# Sequence changes in a minibinder against the bacteriocin Lactococcin_972

The target was a bacteriocin (Lactococcin_972) from Bacilli.

Target sequence: MKSKFKVVAVSLLVIGTLLSQNTKADATMLTNYYSGNFDIAWERYATGDNGKATMTYGYNTRLVDEDYVWAKHSTKHHYASLYNGKGWHTGKGVRAGKLSRVDVRHRGTLVKYCNNF

Starting binder sequence: MNEDDYDDSYILNSEELEAYIRLYRAYKATGEMDPELEAFMRRNYDTEEEFVAHMDGVAAQMAA

Here is the predicted structure of the unmutated complex.
Amino acid sequence: MKSKFKVVAVSLLVIGTLLSQNTKADATMLTNYYSGNFDIAWERYATGDNGKATMTYGYNTRLVDEDYVWAKHSTKHHYASLYNGKGWHTGKGVRAGKLSRVDVRHRGTLVKYCNNF
Amino acid sequence: MNEDDYDDSYILNSEELEAYIRLYRAYKATGEMDPELEAFMRRNYDTEEEFVAHMDGVAAQMAA
């Protein structure tokens, strides 16, 4: 019985180290939102983290109405995420320099766009 | 145009994301990973550390 307790304590130390790394990185993200009219297509560009984080985001009406965000970070692992009327969506987590993206059917009246790094 | 900049990354819609986050939370609680979640991880990440960082980040966004 008590020998399992020692194993649990070791596991907590490992988890603490990993959680410490994750929680220390207060959500490092480049974010914006749009709550205007979704009548006409538009595209915006944002930068953060001294120019290392970028995202292109917008609204497309060509075939279907789509919300999108395309995220890059030059030196860190990152991923795109997008919130619309259907909830959160995520792109793939990718290495530095690679593109992560979300392209989804538009829903709702408020969209949030994120590059998470 | 830069080929390294363009990657057909897997995109999880809101329903798929909720399902995978449910499996991920079960993994954190029990230490056992559902085979479908494991396949997703192996397909999309180079290391478990990258997978965990992504899942933790998205789970935090969904909870806020």
């Amino acid at each position: 019985m008590k020998s399992k307790f020692k194993v649990v304590a070791v596991s907590l130390l490992v988890i603490g180290t990993l959680l410490s790394q994750n929680t220390k990185a207060d959500a490092t993200m480049l974010t914006n939102y749009y709550s205007g009219n979704f009548d006409i297509a538009w595209e915006r560009y944002a930068t953060g983290d001294n120019g290392k984080a970028t995202m292109t985001y917008g609204y497309n009406t060509r075939l279907v109405d789509e919300d999108y965000v395309w995220a890059k970070h030059s030196t860190k692992h990152h991923y795109a995420s997008l919130y619309n009327g259907k909830g959160w969506h995520t792109g793939k987590g990718v290495r530095a320099g690679k593109l992560s993206r979300v392209d989804v059917r538009h829903r709702g009246t408020l969209v949030k766009y994120c590059n998470n790094f | 145009m830069n080929e390294d900049d363009y990657d057909d990354s897997y995109i999880l819609n809101s329903e798929e994301l909720e399902a995978y986050i449910r499996l991920y939370r079960a993994y954190k609680a029990t230490g056992e990973m559902d085979p479908e979640l494991e396949a997703f991880m192996r397909r999309n990440y180079d290391t478990e550390e990258e997978f965990v960082a992504h899942m933790d980040g998205v789970a935090a966004q969904m909870a806020a």

Nothing here was measured; every structure and every effect on binding is a prediction.

## Round 1

Binder Asn13 to Gln and His54 to Glu were together annotated as reducing predicted affinity. Asn13, in a loop, had only grazed target Trp88 and His89. His54, in helix 4, had rested against target Tyr79 and Lys92 and hydrogen-bonded to Thr90 and the Gly91 backbone. The variant could not be placed reliably. Losing the well-connected ring seemed the likelier cause, though neither change was isolated.

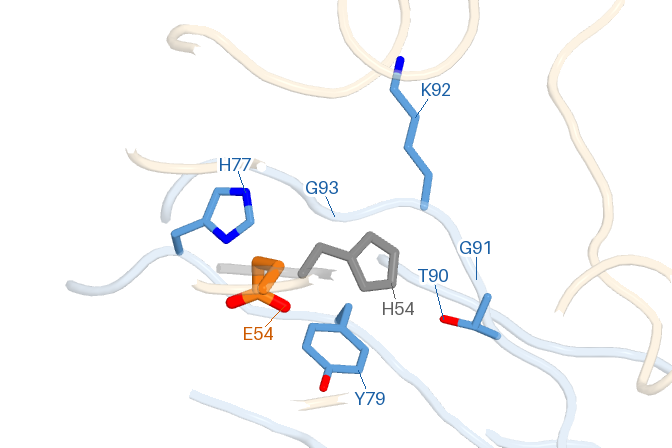
Binder His54 to Glu on the earlier pose near target Tyr79, Thr90 and Lys92, with the old side chain gray, the new one orange and target residues blue. Each close-up shows one of several predicted models, with close polar atoms joined by dashes; the text follows the consensus of the predictions, so the two can differ.

## Round 2

Per the model, binding after Gln61 to Tyr and Met62 to Phe moved downward from the parent sequence. Both helix 4 residues had leaned on target Trp88, and Gln61 had hydrogen-bonded to target Ser81 and Asn116. No dependable pose emerged. Two rigid rings may have fitted poorly where flexible side chains had served.

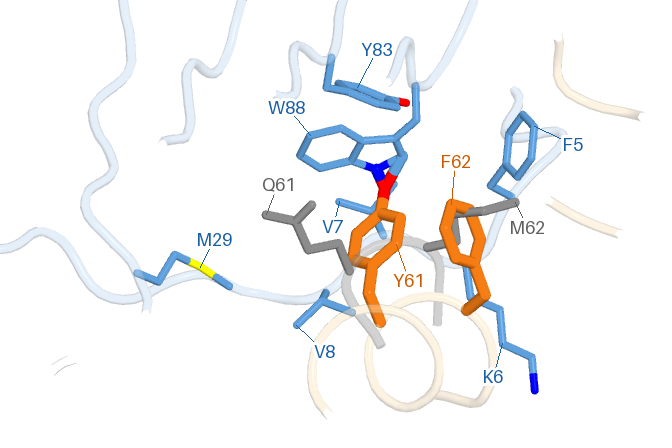
Binder Gln61 to Tyr and Met62 to Phe, with target residues including Met29, Tyr83 and Trp88.

## Round 3

With Ala53 to Gln, the binder was predicted to hold the target about as tightly as the parent sequence did. Ala53, in helix 4, had made no lasting contact, and the variant's placement was uncertain. The change was not kept.

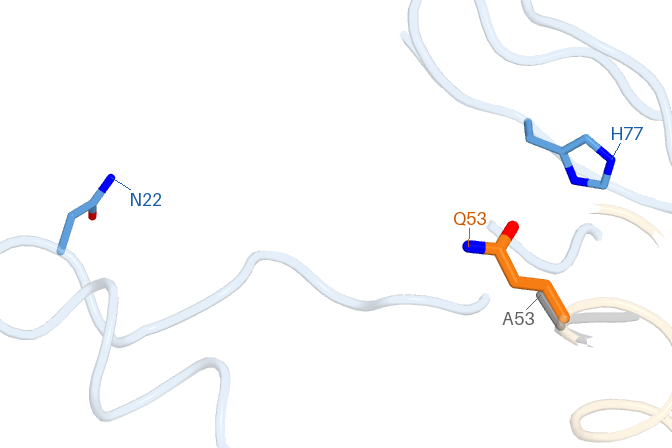
Binder Ala53 to Gln, with target Asn22 and His77.

## Round 4

Tyr6 to Met and Tyr10 to Phe were jointly annotated as enhancing predicted affinity. Position 6, in helix 1, had no steady contact before or after. In the loop, Tyr10 had only brushed target Thr90, Gly91 and Lys92, whereas Phe10 settled against Gly91 and Lys92 and formed a backbone-to-backbone hydrogen bond with the latter. Binder Asp8 and Asn44 gained backbone hydrogen bonds to target Lys92, as did binder Gly57 to target Tyr79.

Removing the hydroxyl may have let the ring sit closer, but the credit belonged to the pair. Both changes entered the parent sequence.

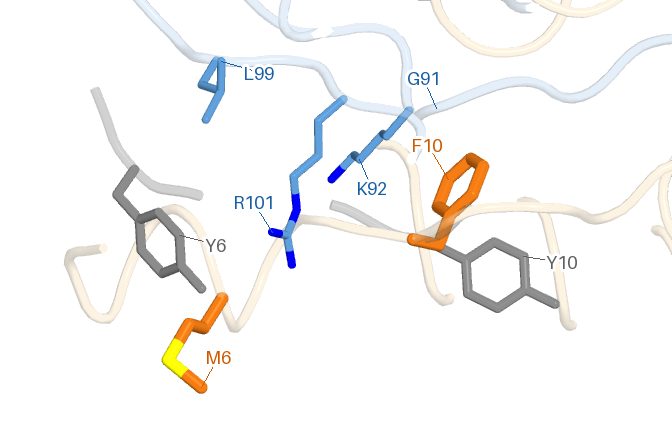
Binder Tyr10 to Phe and Tyr6 to Met, with target Gly91, Lys92, Leu99 and Arg101.

## Round 5

After Glu15 to Leu, modelled binding fell below that of the parent sequence. Neither side chain at this helix 2 position steadily touched the target, so the contacts did not explain the loss.

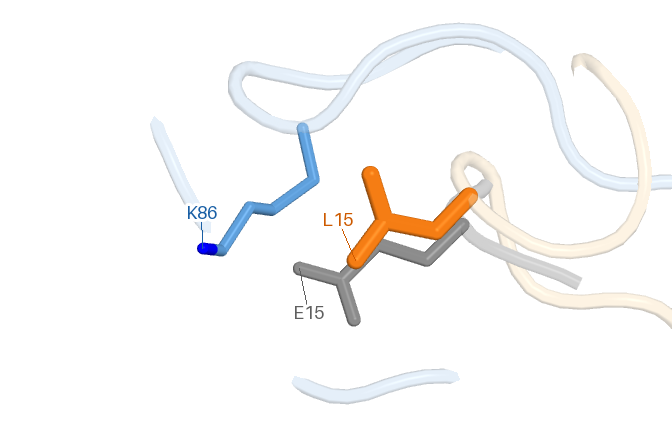
Binder Glu15 to Leu, with target Lys86.

## Round 6

With Asp8 to Tyr, the binder was expected to hold the target more loosely. Asp8, in helix 1, had made a backbone hydrogen bond to target Lys92, and the variant had no trustworthy pose. A small acidic residue may suit the surroundings of that lysine better than a bulky neutral ring.

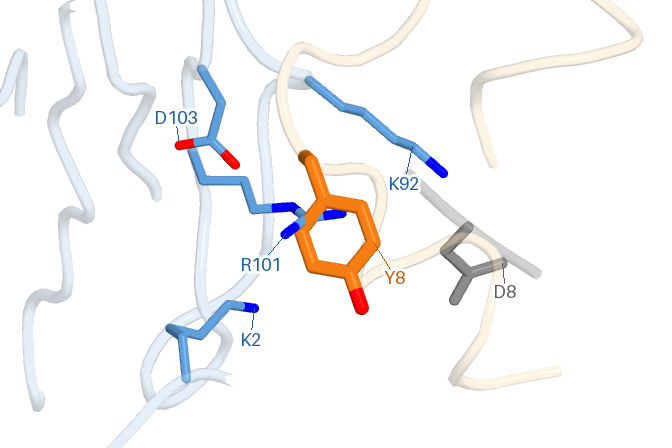
Binder Asp8 to Tyr on the earlier pose, with target Lys2, Lys92, Arg101 and Asp103.

## Round 7

The prediction for Ser14 to Tyr was reduced affinity. Ser14, in helix 2, had hydrogen-bonded to the target's Lys86 backbone and touched Gly87. Tyr14 instead lay against target Trp88, His89 and Thr90 and paired its backbone with that of Trp88, while binder Asn13 took over the Lys86 bond.

Elsewhere, binder Asp8 lost its bond to target Lys92, and binder Leu12 and Leu17 lost packing against target Thr90 and Trp88, respectively. Accommodating the ring apparently cost more than its new contacts returned.

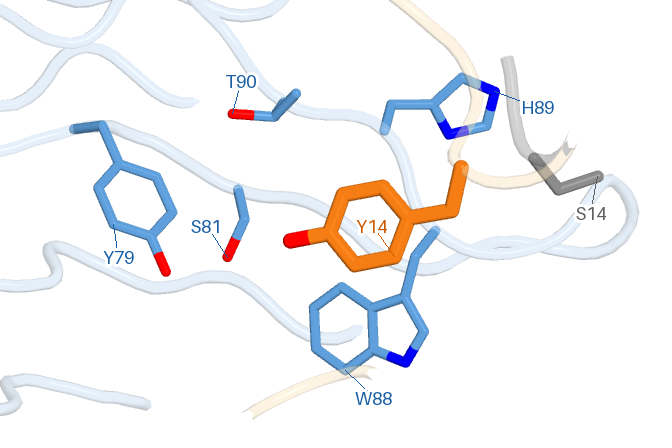
Binder Ser14 to Tyr, with the old binder laid onto the new pose near target Trp88, His89 and Thr90.

## Round 8

Per the model, Asp4 to Glu with Leu17 to Phe moved binding far downward. Asp4, in helix 1, had formed a salt bridge with target Lys98, and Leu17, in helix 2, had lain against target Trp88, His89 and Thr90. No reliable complex was obtained. The larger ring may have crowded that strand, although the longer acid could also have contributed.

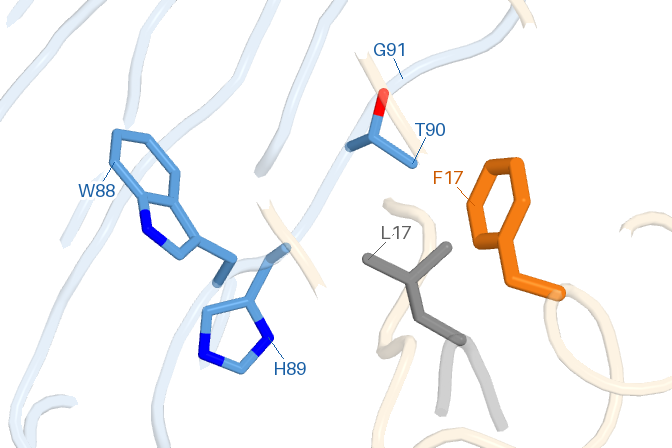
Binder Leu17 to Phe, with target Trp88, His89, Thr90 and Gly91.

## Round 9

With Ile11 to Tyr and Leu17 to Val, the binder was predicted to bind far more loosely. Loop residue Ile11 had nestled against target Arg101, Val102 and Asp103, while Leu17 had covered target Trp88 to Thr90. The variant's pose was unresolved. Tyrosine may have been too large for its site, and beta-branched valine generally suits helices poorly, but these effects could not be separated.

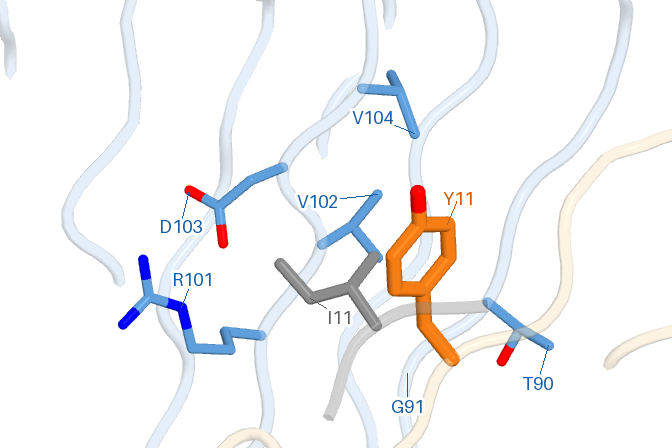
Binder Ile11 to Tyr, with target residues including Arg101, Val102 and Asp103.

## Round 10

His54 to Trp was annotated as greatly enhancing predicted affinity. Trp54 kept the histidine's contact with target Tyr79 and its hydrogen bond to the Gly91 backbone. It lay against target Gly93 instead of hydrogen-bonding to it, and gave up Thr90 and Lys92. The indole offers a broad face while retaining an NH donor, which plausibly suited the exposed backbone around these glycines.

The pose shifted. Binder Ser14 traded its bond to target Lys86 for bonds to the Trp88 backbone, and binder Tyr45 met target Lys92. Binder Phe10 lost its backbone pairing with target Lys92, and binder Leu12 its packing against target Thr90. Trp54 joined the parent sequence.

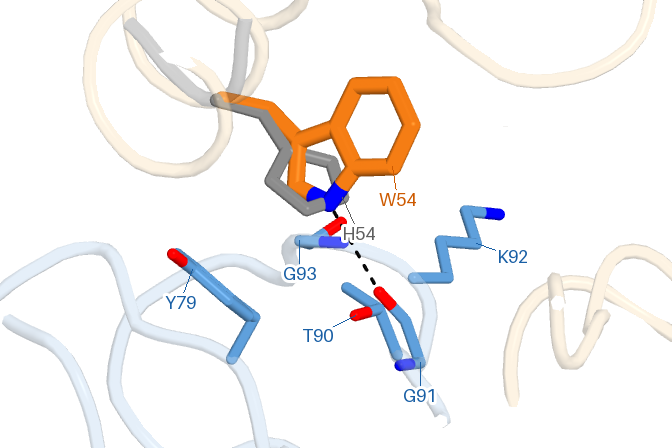
Binder His54 to Trp, with the old binder laid onto the new pose near target Tyr79 and Thr90 to Gly93.

## Round 11

When Ala53 to Gln was tried on the new parent sequence, modelled binding moved neither clearly up nor down. The pose shifted and Gln53 reached target His77, where alanine had held no contact. That added touch seemed worth little, and Ala53 stayed.

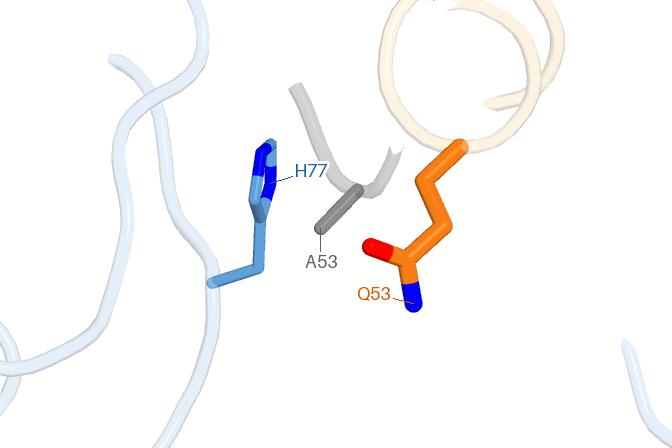
Binder Ala53 to Gln, with target His77.

## Round 12

With Phe10 to Leu, computed binding was far looser than for the parent sequence. Leu10 still touched target Lys92 and even restored the backbone pairing there, but it no longer covered Gly91. As the pose shifted, binder Glu50 lost its packing against target Arg95, and binder Gln61 its hydrogen bond to target Tyr79. A flat ring here probably helped seat the whole binder in a way that hydrophobicity alone could not.

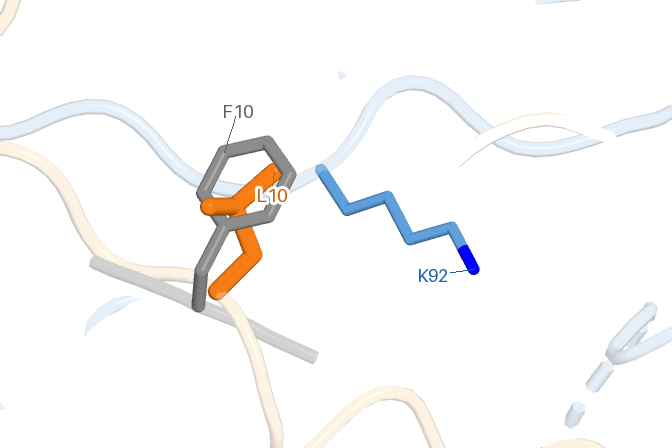
Binder Phe10 to Leu, with the old binder laid onto the new pose near target Lys92.

## Round 13

Gly57 to Phe with Gln61 to Tyr was annotated as sharply reducing predicted affinity. In helix 4, Gly57 had made a backbone hydrogen bond to target Tyr79, and Gln61 had bonded to target Tyr79, Ser81 and Thr90 while resting on Trp88. The variant found no convincing placement. Added bulk may have held the helix off the strands and disrupted this polar network.

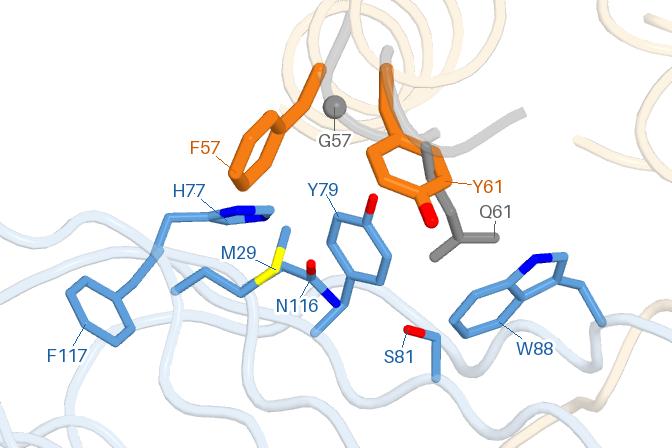
Binder Gly57 to Phe and Gln61 to Tyr, with target residues including Tyr79, Ser81 and Trp88.

## Round 14

Per the model, binding after Tyr45 to Ser and Trp54 to Asn dropped steeply. Loop residue Tyr45 had covered target Lys92 and Gly93 and hydrogen-bonded to the Gly93 backbone, while Trp54 had spanned target Tyr79 and Gly93. The new pose was uncertain, but small polar side chains presumably could not replace the surface of the two rings.

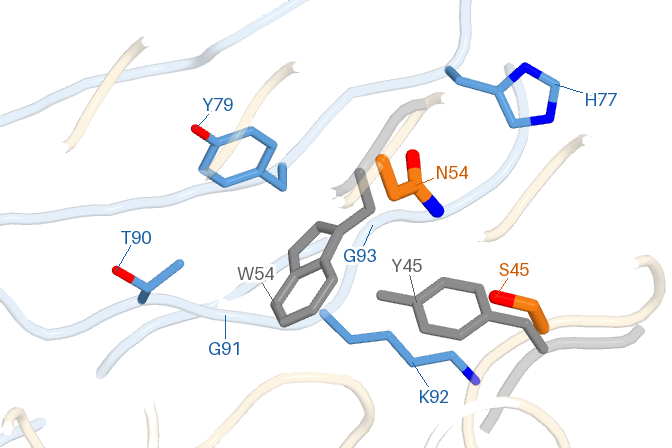
Binder Tyr45 to Ser and Trp54 to Asn on the earlier pose, near target Tyr79, Lys92 and Gly93.

## Round 15

With Lys28 to Phe and Trp54 to Val, the binder was expected to bind much more loosely. Lys28, in helix 2, had no stable target contact, and the variant could not be positioned with confidence. Valine lacks both the reach toward target Tyr79 and the donor for Gly91, making position 54 the likelier cause, though Phe28 was not ruled out.

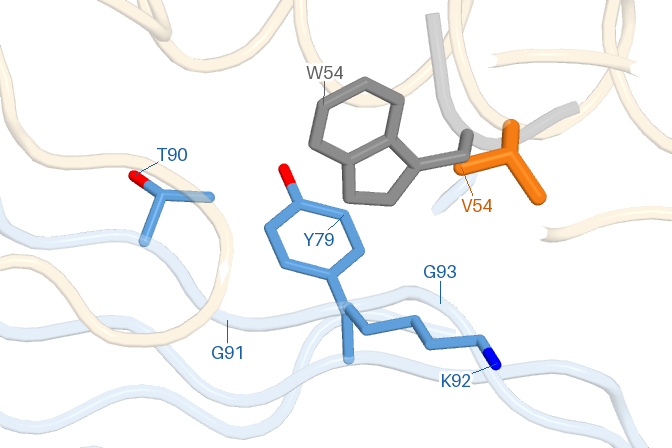
Binder Trp54 to Val on the earlier pose, with target Tyr79 and Thr90 to Gly93.

## Round 16

The prediction for Leu17 to Ala was enhanced affinity. Leu17 had touched target Thr90, whereas Ala17 made no steady contact. The pose shifted, and binder Val58 in helix 4 came against Thr90 instead. Alanine, which is small and favors helices, may have made room for that adjustment. The earlier valine at this position had come with another change and a different parent sequence, so it was no clean test of size. Ala17 was carried forward.

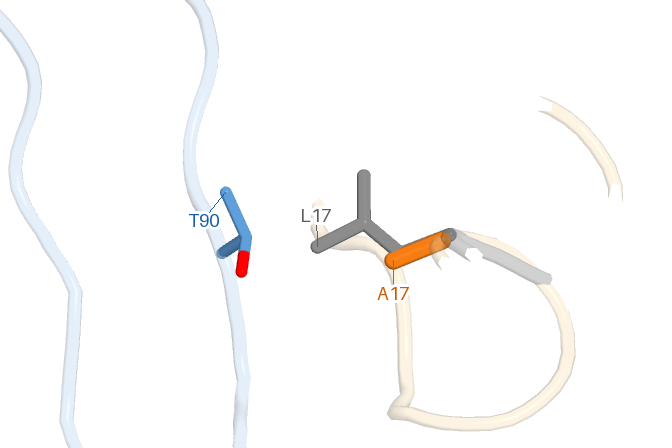
Binder Leu17 to Ala, with target Thr90.

## Round 17

After Ile11 to Ala and Gly57 to Ser, modelled binding moved downward. Ala11 kept target Val102 but lost His89 and Asp103. Ser57 retained the backbone bond to target Tyr79 and added packing and a further hydrogen bond there.

In the shifted pose, binder Gln61 exchanged its bonds to target Tyr79 and Thr90 for one to Asn116, and binder Ser14 lost a bond to the target's Trp88 backbone. Either reduced packing at position 11 or crowding at position 57 could have been responsible.

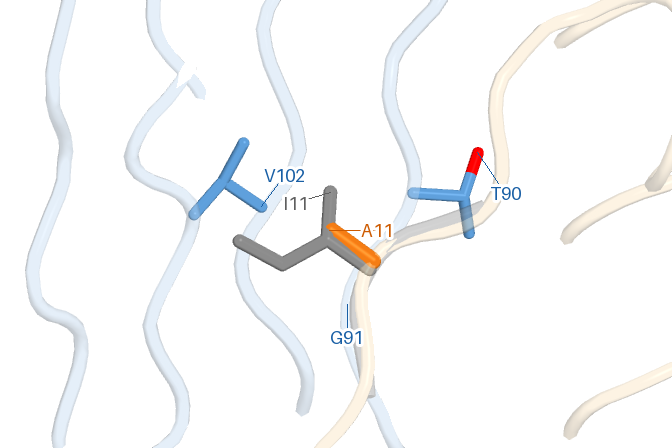
Binder Ile11 to Ala, with the old binder laid onto the new pose near target Thr90, Gly91 and Val102.

## Round 18

With Asn13 to Ser, the binder was predicted to bind much like the parent sequence. Asn13 had skimmed target Trp88 and His89, and Ser13 skimmed only Trp88, suggesting a peripheral role for this loop side chain. Asn13 was retained.

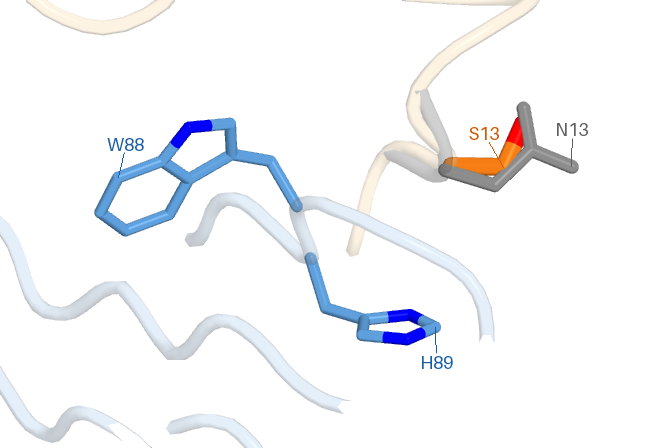
Binder Asn13 to Ser, with target Trp88 and His89.

## Round 19

Ile11 to Thr was annotated as roughly neutral for predicted affinity. Thr11 stayed against target His89 and Val102 while losing Asp103. Threonine shares isoleucine's beta-branched shape, which may have preserved the packing that mattered. The parent sequence kept Ile11.

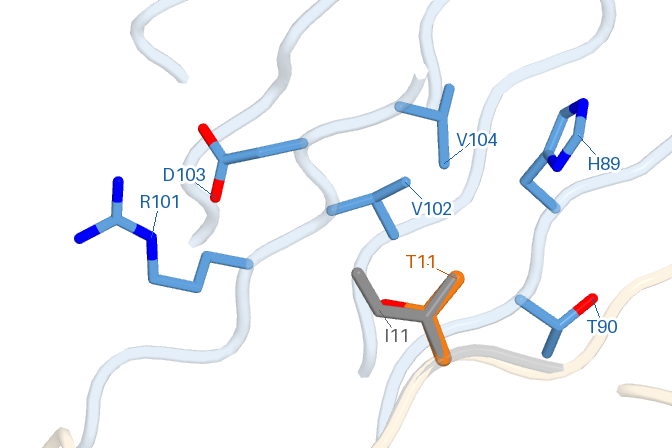
Binder Ile11 to Thr, with target residues including His89, Val102 and Asp103.

## The resulting design

The best design came from round 16 and carried Tyr6 to Met, Tyr10 to Phe, Leu17 to Ala and His54 to Trp. Its predicted binding was far better than that of the starting binder, and its interface was modelled with confidence.

Final binder sequence: MNEDDMDDSFILNSEEAEAYIRLYRAYKATGEMDPELEAFMRRNYDTEEEFVAWMDGVAAQMAA

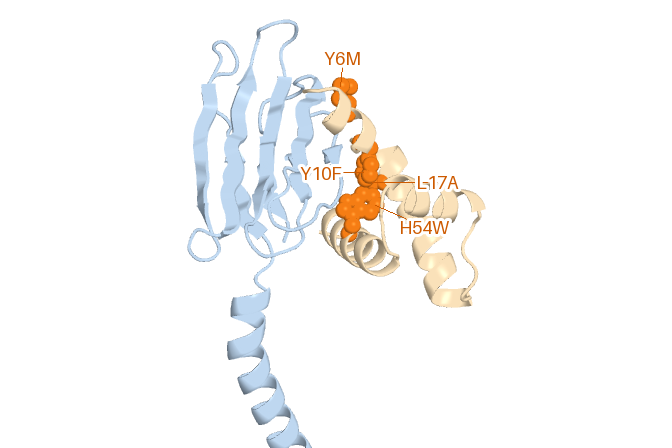
The whole final complex, with the target pale blue, the binder pale orange and the side chains that differ from the start as orange spheres.

## What the predictions favored

The predictions favored aromatic rings against the target's Gly91 to Gly93 loop. The clearest cases were tryptophan at binder position 54, which reached target Tyr79 and hydrogen-bonded to the Gly91 backbone, and phenylalanine at position 10. Binder Tyr45 covered the same loop but was never changed alone. Nearby, the acidic binder residues Asp46 and Glu50 formed salt bridges with target Arg95, though neither was varied.

Along the target's strands, the preferred binder residues were more compact: isoleucine or threonine at 11 against target His89 and Val102, serine at 14 bonding to the Trp88 backbone, and alanine at 17. Binder Leu12 paired its backbone with target Thr90. In helix 4, the best design kept Gly57 and Val58 against target Tyr79, Gln61 bonding to target Tyr79, Ser81 and Thr90, and Met62 against target Trp88.

The predictions argued against tyrosine at binder positions 8 and 14 and leucine at 10 and 15. On the weaker evidence of paired changes, they also disfavored large rings at 11, 17, 57, 61 and 62, and the loss of the ring at 54. Serine at 13 and glutamine at 53 made little difference. A new contact did not by itself improve predicted binding, which seemed to depend on how well the rest of the binder stayed seated.